# An antibody Fv against a CsbD family protein from Pelomicrobium

The target is a CsbD family protein from Pelomicrobium, and the binder is an antibody Fv. All structures and outcomes here are computed, with each replacement judged from a modelled interface and nothing measured.

Target sequence: MAIDILNSNWKEFRPHAKQWWGELTEDDLDEVEGRRERLIELLQQRYGRTREEAEVDVERFLVRASRFLRPNH

Starting design: VH: EVQLVESGGGLVQPGGSLRLSCAASGFTYSSYNFHWVRQAPGKGLEWVAAIRTKSGTTYYADSVKGRFTISADTSKNTAYLQMNSLRAEDTAVYYCSRKRRFYSGLVWGQGTLVTVSS VL: DIQMTQSPSSLSASVGDRVTITCRASQDIYSNLAWYQQKPGKAPKLLIYSANNLESGVPSRFSGSRSGTDFTLTISSLQPEDFATYYCQQLLEYPWTFGQGTKVEIK

Co-folded model of the target and the binder:
């Protein structure tokens, strides 16, 4: 079963998402709730992305944001 | 569709306390977050506080930090503002507000008047 | 904190006039701006959301626009019911901040 890294780490990723996408608001990020589909919808709405473009943006974000997660102990 | 009804305003002495309530209905597109915004008589609008109802995370304007506490009861779709150590400058109409998901703009309740006076 | 500078603070105009009200943000807020109308004794009413989108039920004579950090509310043909105070608000980050308001008086 694949682990949903966005959902599982949303509290850690949230401030990085706001820094990465300057247009996103605190309330937008609250409504995302670590849900990939919601983040895609948000990028389409705020940035005018196609779904494919938003999916690419999310994947690029996840790659970079994972570097801020703490290593396993 | 979205309706917000504030209550709990009244007259209180400086140093006193008061608890405001905001009952919300009609949620399909609303943000989960609640906000309080106030307006002193004859003055402009000042945002006061927000709560994320999913996590319980809270935010406050500097002018009220340490004195006011925002909370929510998600089972009742109701937010509260506990106001302690009230001052004359807290006299205002207090509005509850929310916004639609991913849109930048607020829907407002009718407001409740708080008067802090000796 | 993001400061919103609204102008003018008041204006008088005749029915049928084109009216413009401006807000400037102290830093980039993108499209995270709303315009509200408030009549005496009433709650603010949303006119424009996300800088340039007309709220449902609001007359089409109202419009919003953005150029960088400058935002404009336009009433294309002022009507008697447009007598009110207008506010802009940024919603990019907390604390949310409002312009000081523009009181529109009908001659």
């Amino acid at each position: 079963m694949a682990i949903d890294i966005l959902n599982s780490n949303w509290k850690e990723f949230r401030p990085h998402a706001k820094q990465w996408w300057g247009e996103l608001t605190e309330d937008d990020l609250d409504e995302v709730e670590g849900r990939r589909e919601r983040l895609i919808e948000l990028l389409q709405q705020r940035y005018g992305r196609t779904r494919e473009e938003a999916e690419v943006d999310v994947e690029r974000f996840l790659v970079r944001a994972s570097r801020f997660l703490r290593p396993n102990h | 569709e979205v309706q917000l009804v504030e209550s709990g305003g009244g007259l209180v002495q400086p140093g006193g306390s008061l608890r405001l309530s905001c009952a919300a209905s009609g949620f399909t597109y609303s943000s989960y977050n609640f906000h309080w915004v106030r307006q002193a008589p004859g003055k402009g609008l000042e945002w006061v506080a927000a709560i994320r109802t999913k996590s319980g995370t809270t935010y406050y304007a500097d002018s009220v930090k340490g004195r006011f506490t925002i909370s929510a009861d998600t089972s009742k779709n109701t937010a509260y503002l506990q106001m302690n150590s009230l001052r004359a400058e807290d006299t205002a109409v207090y509005y509850c507000s929310r916004k639609r998901r991913f849109y930048s703009g607020l829907v407002w309740g009718q407001g409740t008047l708080v008067t802090v006076s000796s | 904190d993001i400061q919103m500078t609204q102008s003018p603070s008041s204006l008088s105009a005749s029915v049928g006039d084109r009216v413009t009200i401006t807000c400037r943000a102290s830093q980039d807020i993108y499209s995270n701006l709303a315009w509200y109308q408030q009549k005496p004794g009433k709650a603010p009413k949303l006119l424009i959301y996300s800088a340039n989108n007309l709220e449902s039920g609001v007359p089409s004579r109202f419009s919003g626009s953005r150029s960088g950090t400058d935002f404009t509310l336009t009433i294309s043909s002022l009507q008697p019911e447009d007598f009110a105070t207008y506010y802009c608000q940024q919603l990019l980050e907390y604390p949310w901040t409002f312009g000081q308001g523009t009181k529109v008086e009908i001659k």

Residues are numbered sequentially along each chain, not by an antibody scheme.

The starting design sits on a largely helical, acidic surface. Heavy-chain R52 forms salt bridges with target E26 and D30, K54 with target E33, K99 with target D28, and R101 with target E41. Heavy-chain F102 rests against target E41, L42 and Q45. Light-chain Y30 and N32 cover the target loop around E23, while light-chain Y94 meets target E26 and D27.

## Heavy-chain N33->S

Heavy-chain N33, in CDR-H1, hydrogen-bonds to target D27 and D30. Serine in its place is predicted to stabilize the complex.

The serine only grazes D27, but heavy-chain R52 and K99 now form salt bridges with that aspartate, and heavy-chain Y59 bonds to target D30. Light-chain Y94 loses its bond to D27. A smaller residue probably lets charged neighbors reach the carboxylate. This candidate becomes the best design so far.

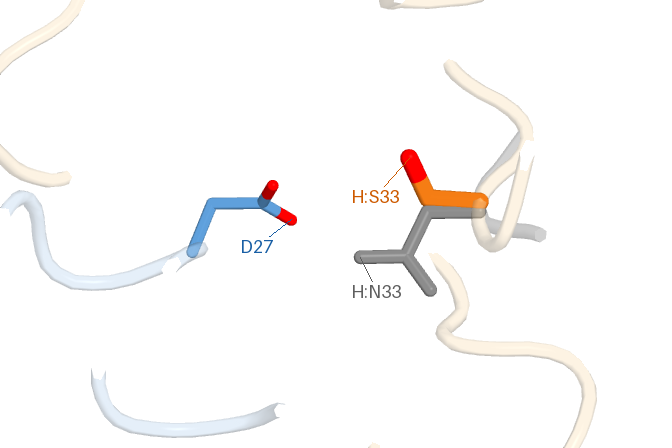
Heavy-chain N33->S near target D27, with the old binder overlaid on the new pose, the old side chain gray, the new one orange and the target's residues blue. Dashes in these pictures mark polar contacts in a single prediction; only those that persist from model to model count as bonds in the text.

## Heavy-chain Y29->F + light-chain L92->K

Heavy-chain Y29 has no lasting contact with the target. Light-chain L92, in CDR-L3, leans on target T25 and shares a backbone hydrogen bond with target E26. Predicted stability is essentially unchanged, and neither replacement is kept.

F29 also stays clear of the target, while K92 bonds to the backbone of target G22 and L24. The new contacts may simply offset the old.

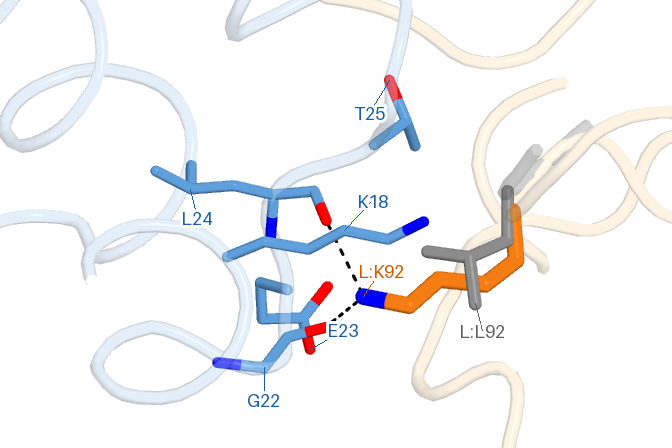
Light-chain L92->K beside target K18 and G22 through T25.

## Heavy-chain K99->R

Heavy-chain K99, in CDR-H3, lies against target D27 and forms a salt bridge with it. Arginine is predicted to destabilize the complex and is set aside.

R99 pairs with target D28 instead and sits near the positive target R46, while heavy-chain Y59 loses its bond to target D30. In this setting, the bulkier cation seems to trade a useful arrangement for one with some repulsion.

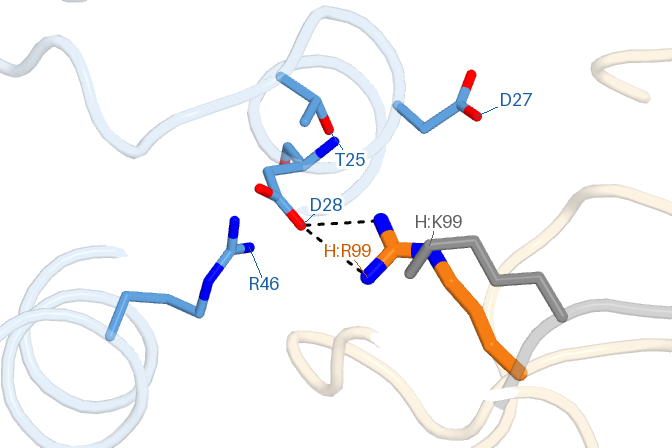
Heavy-chain K99->R with target T25, D27, D28 and R46.

## Heavy-chain Y59->K + K99->R

Heavy-chain Y59, in CDR-H2, hydrogen-bonds to target D30, and K99 pairs with target D27. The double replacement is predicted to destabilize the complex, so it is dropped.

K59 finds no consistent partner. R99 bonds to target T25 and again sits by D28 and R46, while heavy-chain R101 loses a salt bridge to target E31. Since K99->R is unfavorable alone, the share due to K59 is unclear.

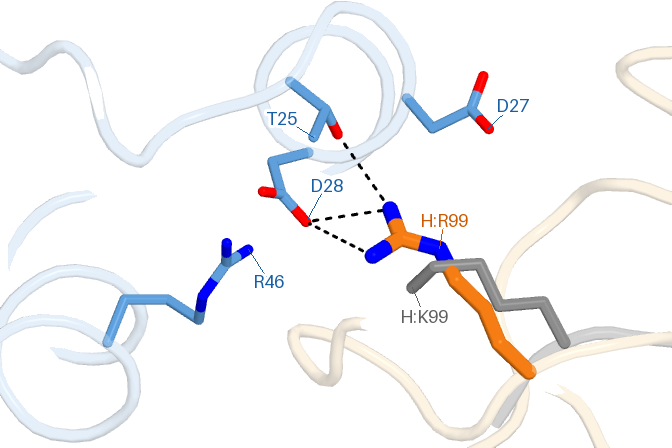
Heavy-chain K99->R among target T25, D27, D28 and R46.

## Light-chain L92->S

This candidate replaces only the leucine that touches target T25 and the backbone of E26. The complex is predicted to be about as stable as before, and leucine stays.

S92 preserves the backbone bond and adds a hydrogen bond to target K18, which loses its salt bridge with light-chain E93. The position apparently does not need a hydrophobic side chain.

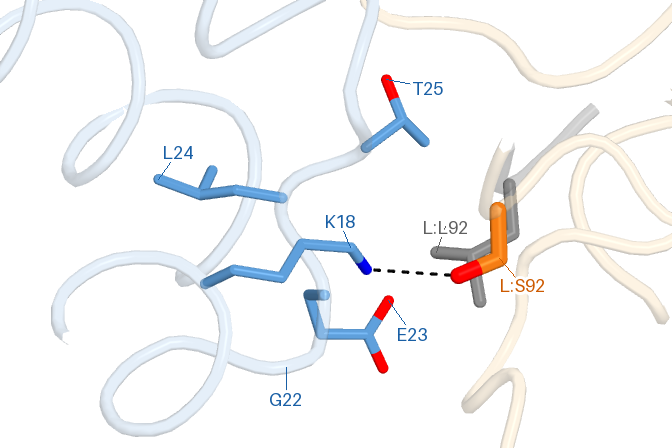
Light-chain L92->S beside target K18 and G22 through T25.

## Heavy-chain Y32->T + light-chain S31->A

Heavy-chain Y32 rests on target E31, and light-chain S31 bonds to target E23 through both backbone and side chain. Together the replacements are predicted to destabilize the complex and are not retained.

T32 merely brushes target D27, and A31 hardly reaches E23. Alanine has no hydroxyl to offer the glutamate, a plausible cost, though the replacements are not separated here.

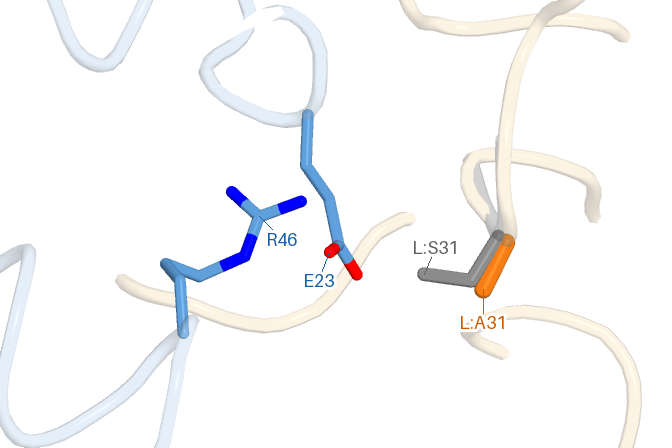
Light-chain S31->A with target E23 and R46.

## Heavy-chain Y32->K

Here lysine replaces the ring that lies on target E31. Predicted stability holds about level, and tyrosine remains.

K32 makes no salt bridge and sits near the positive target R38. The ring seems dispensable in this design, and a cation probably gains little without an acidic partner.

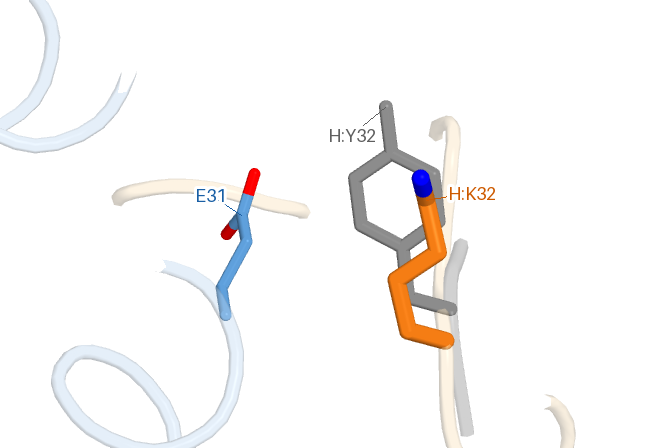
Heavy-chain Y32->K near target E31.

## Heavy-chain Y59->V + light-chain L92->T

Heavy-chain Y59 bonds to target D30, while light-chain L92 contacts target T25 and E26. This pair is predicted to destabilize the complex, leaving the best design so far unchanged.

V59 makes no persistent contact, T92 only skims T25, and the salt bridge from heavy-chain K99 to target D27 disappears. Because position 92 tolerates serine, the missing tyrosine is the likelier cause, though this remains an inference.

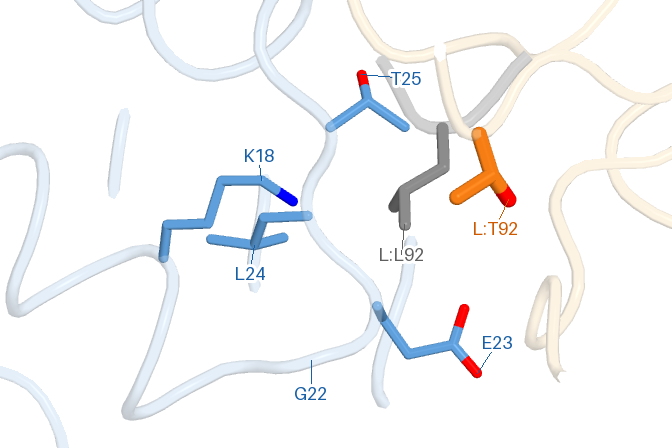
Light-chain L92->T beside target K18 and G22 through T25.

## Heavy-chain S55->K + light-chain Y94->G

Heavy-chain S55 lightly touches target E33, and light-chain Y94 lies against target E26. The candidate is predicted to destabilize the complex greatly and is discarded.

No reliable binding arrangement emerges, so contacts cannot explain the result. Glycine removes a large ring and may loosen CDR-L3, but the lysine could also be responsible.

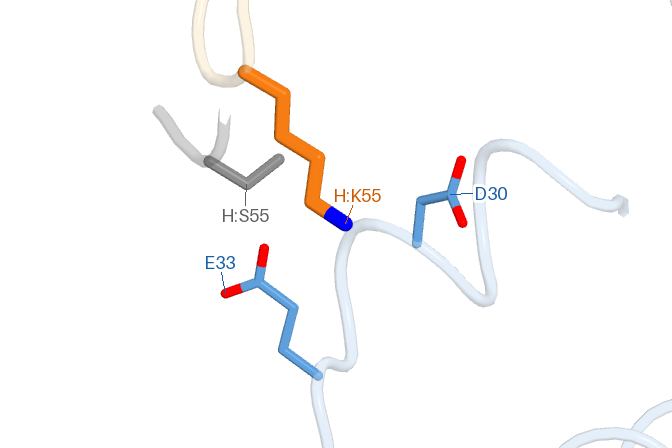
Heavy-chain S55->K with target D30 and E33.

## Heavy-chain S33->N + light-chain L91->Q + E93->A

Heavy-chain S33 grazes target D27, and light-chain L91 grazes target T25. Light-chain E93 forms a salt bridge with target K18 while lying against the similarly charged E26. These replacements are predicted to destabilize the complex sharply, and none is kept.

N33 regains its bonds to target D27 and D30, but heavy-chain R52 loses its salt bridge to D27. Q91 remains marginal, and A93 cannot pair with K18. Undoing the earlier gain probably contributes, perhaps alongside that lost charge pair.

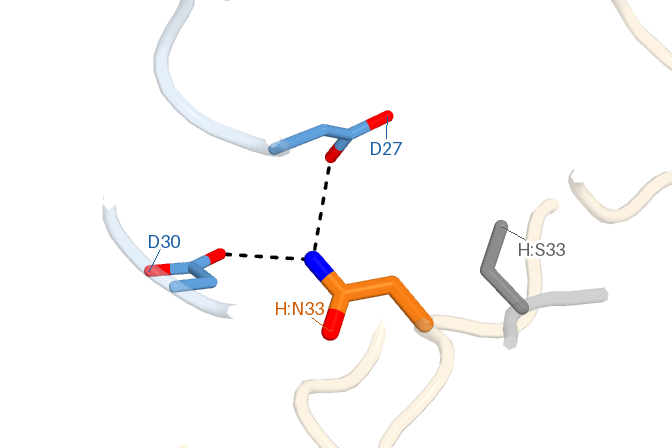
Heavy-chain S33->N with target D27 and D30.

## Heavy-chain Y59->G

The tyrosine that bonds to target D30 is now the only residue replaced. Glycine is predicted to destabilize the complex and is not adopted.

G59 has no regular contact, heavy-chain K99 loses its salt bridge to target D27, and light-chain Y94 shifts from target E26 to D27. The tyrosine may support its neighbors as well as supply a hydrogen bond.

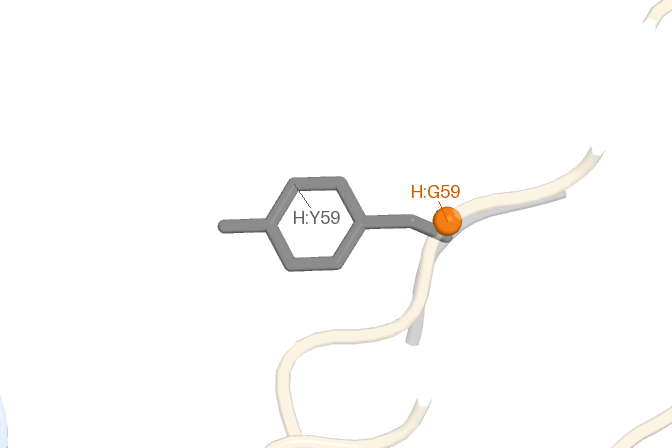
Heavy-chain Y59->G, with the old binder overlaid on the new pose and no target residue near enough to draw.

## Heavy-chain R101->Y

Heavy-chain R101, in CDR-H3, forms salt bridges with target E31 and E41, despite the nearby target R38. Tyrosine is predicted to destabilize the complex strongly, so arginine stays.

Y101 lies against target E31 and L42 but cannot neutralize either glutamate. Although heavy-chain R52 picks up E31, charge pairing at position 101 appears to be worth much more than aromatic contact.

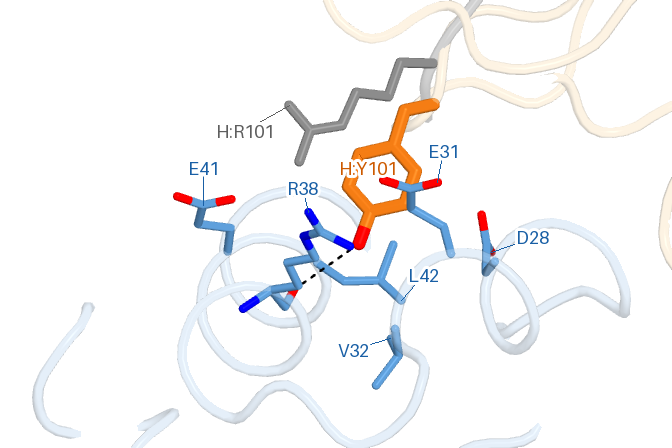
Heavy-chain R101->Y among target D28, E31, V32, R38, E41 and L42.

## Heavy-chain Y32->E + S104->R + light-chain N32->P

Heavy-chain Y32 rests on target E31, and heavy-chain S104 brushes target T25 and R46. Light-chain N32 touches T25 and hydrogen-bonds to R46 and the backbone of target E23. The combination is predicted to destabilize the complex severely and is abandoned.

The modelled placement is too uncertain to yield contacts. Each replacement carries a possible cost: glutamate near E31, arginine near R46, and proline where an amide made hydrogen bonds.

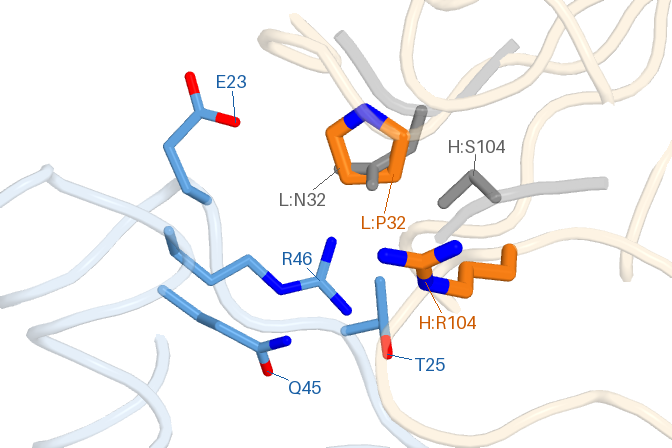
Light-chain N32->P + heavy-chain S104->R with target E23, T25, Q45 and R46.

## Heavy-chain K99->R + light-chain N52->S + L92->K

Heavy-chain K99 pairs with target D27, light-chain N52 in CDR-L2 has no lasting target contact, and light-chain L92 meets target T25 and E26. Together the replacements are predicted to stabilize the complex, and all are carried forward in the new best design so far.

R99 pairs with target D28, K92 bonds to the backbone of target G22 and L24, and S52 stays off the target. Heavy-chain Y32 gains hydrogen bonds to target E31 and E33, while heavy-chain Y59 loses its bond to D30 and R101 its salt bridge to E31. K99->R was unfavorable alone and L92->K was part of a neutral pair, so the benefit seems to depend on context and cannot be assigned to one replacement.

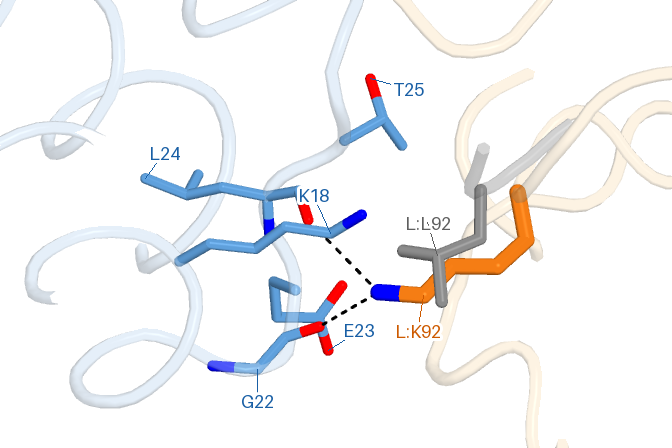
Light-chain L92->K beside target K18 and G22 through T25.

## Heavy-chain S33->R

In the updated design, heavy-chain S33 makes only a glancing contact with target E31. Arginine is predicted to destabilize the complex heavily, and serine is retained.

R33 forms a salt bridge with target D27 and bonds to its backbone, but heavy-chain R52 loses that same partner. As with asparagine, a larger residue here appears to compete with a neighbor for D27.

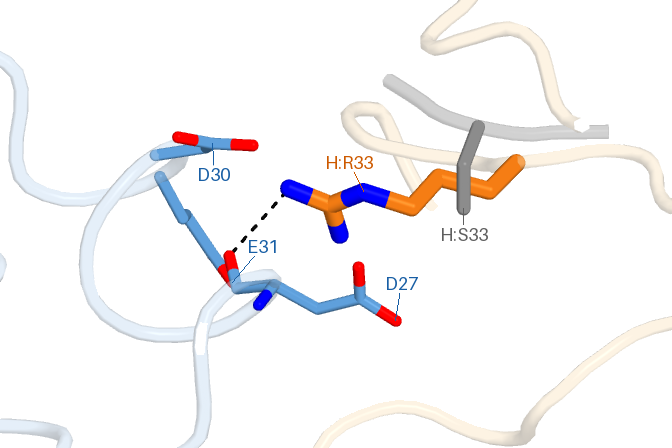
Heavy-chain S33->R with target D27, D30 and E31.

## Heavy-chain K54->N + Y103->R

Heavy-chain K54, in CDR-H2, pairs with target E33 but lies near the positive target R35. Heavy-chain Y103, in CDR-H3, rests on target Q45. The pair is predicted to stabilize the complex, and both replacements are kept.

N54 only grazes target D30, and R103 scarcely meets Q45. Heavy-chain R99 gains contact with target D27 and a salt bridge to E31, and heavy-chain F102 bonds to E31 through its backbone, although some contacts with E31, Q45 and R46 elsewhere are lost. The gain may come from CDR-H3 settling differently or from relieved repulsion near R35.

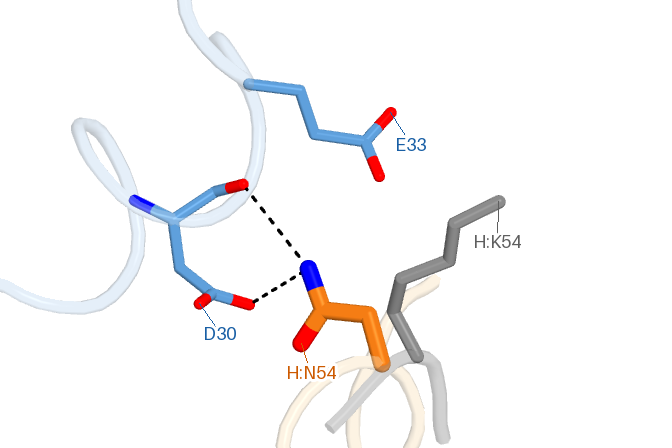
Heavy-chain K54->N with target D30 and E33.

## The resulting design

That candidate is the best overall, with a confidently modelled interface, and is predicted to form a far more stable complex than the start. It carries heavy-chain N33->S + K54->N + K99->R + Y103->R and light-chain N52->S + L92->K.

Final design: VH: EVQLVESGGGLVQPGGSLRLSCAASGFTYSSYSFHWVRQAPGKGLEWVAAIRTNSGTTYYADSVKGRFTISADTSKNTAYLQMNSLRAEDTAVYYCSRRRRFRSGLVWGQGTLVTVSS VL: DIQMTQSPSSLSASVGDRVTITCRASQDIYSNLAWYQQKPGKAPKLLIYSASNLESGVPSRFSGSRSGTDFTLTISSLQPEDFATYYCQQLKEYPWTFGQGTKVEIK

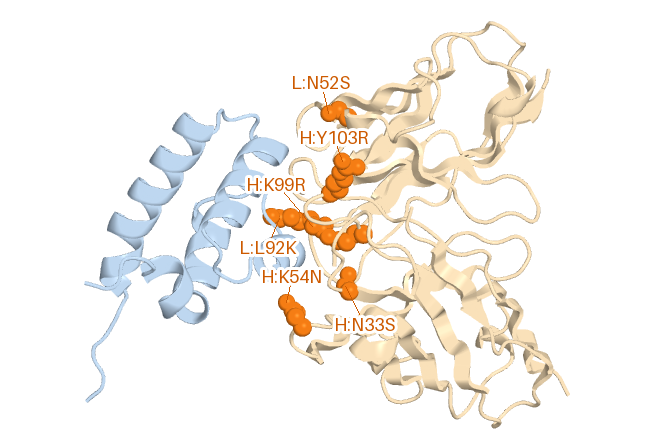
The whole final complex, with the target pale blue, the binder pale orange and side chains that differ from the start as orange spheres.

## What this target wants from a binder

The predictions favor cations placed against specific carboxylates: heavy-chain R52 at target D27, R101 at target E41, and R99 at target D28 and E31, the last favored only with its accompanying replacements. A small residue at heavy-chain position 33 appears to leave room for this network. Aromatic side chains add close contact, with heavy-chain F102 against target V32, R38 and L42, heavy-chain Y32 against E31 and E33, and light-chain Y94 against D27.

At the target loop, the modelled interface relies on hydrogen-bond donors. Light-chain S31 and N32 engage E23, backed by a salt bridge from light-chain framework R66, while light-chain Y30 covers the loop and K92 reaches its backbone.

The predictions disfavor enlarging heavy-chain position 33, trading the charge of heavy-chain R101 for a ring, and stripping heavy-chain Y59, at least while it bonds to D30. They also caution against adding positive charge indiscriminately, since target R14, R35, R38 and R46 border the acidic patch and a new cation may only take a neighbor's partner.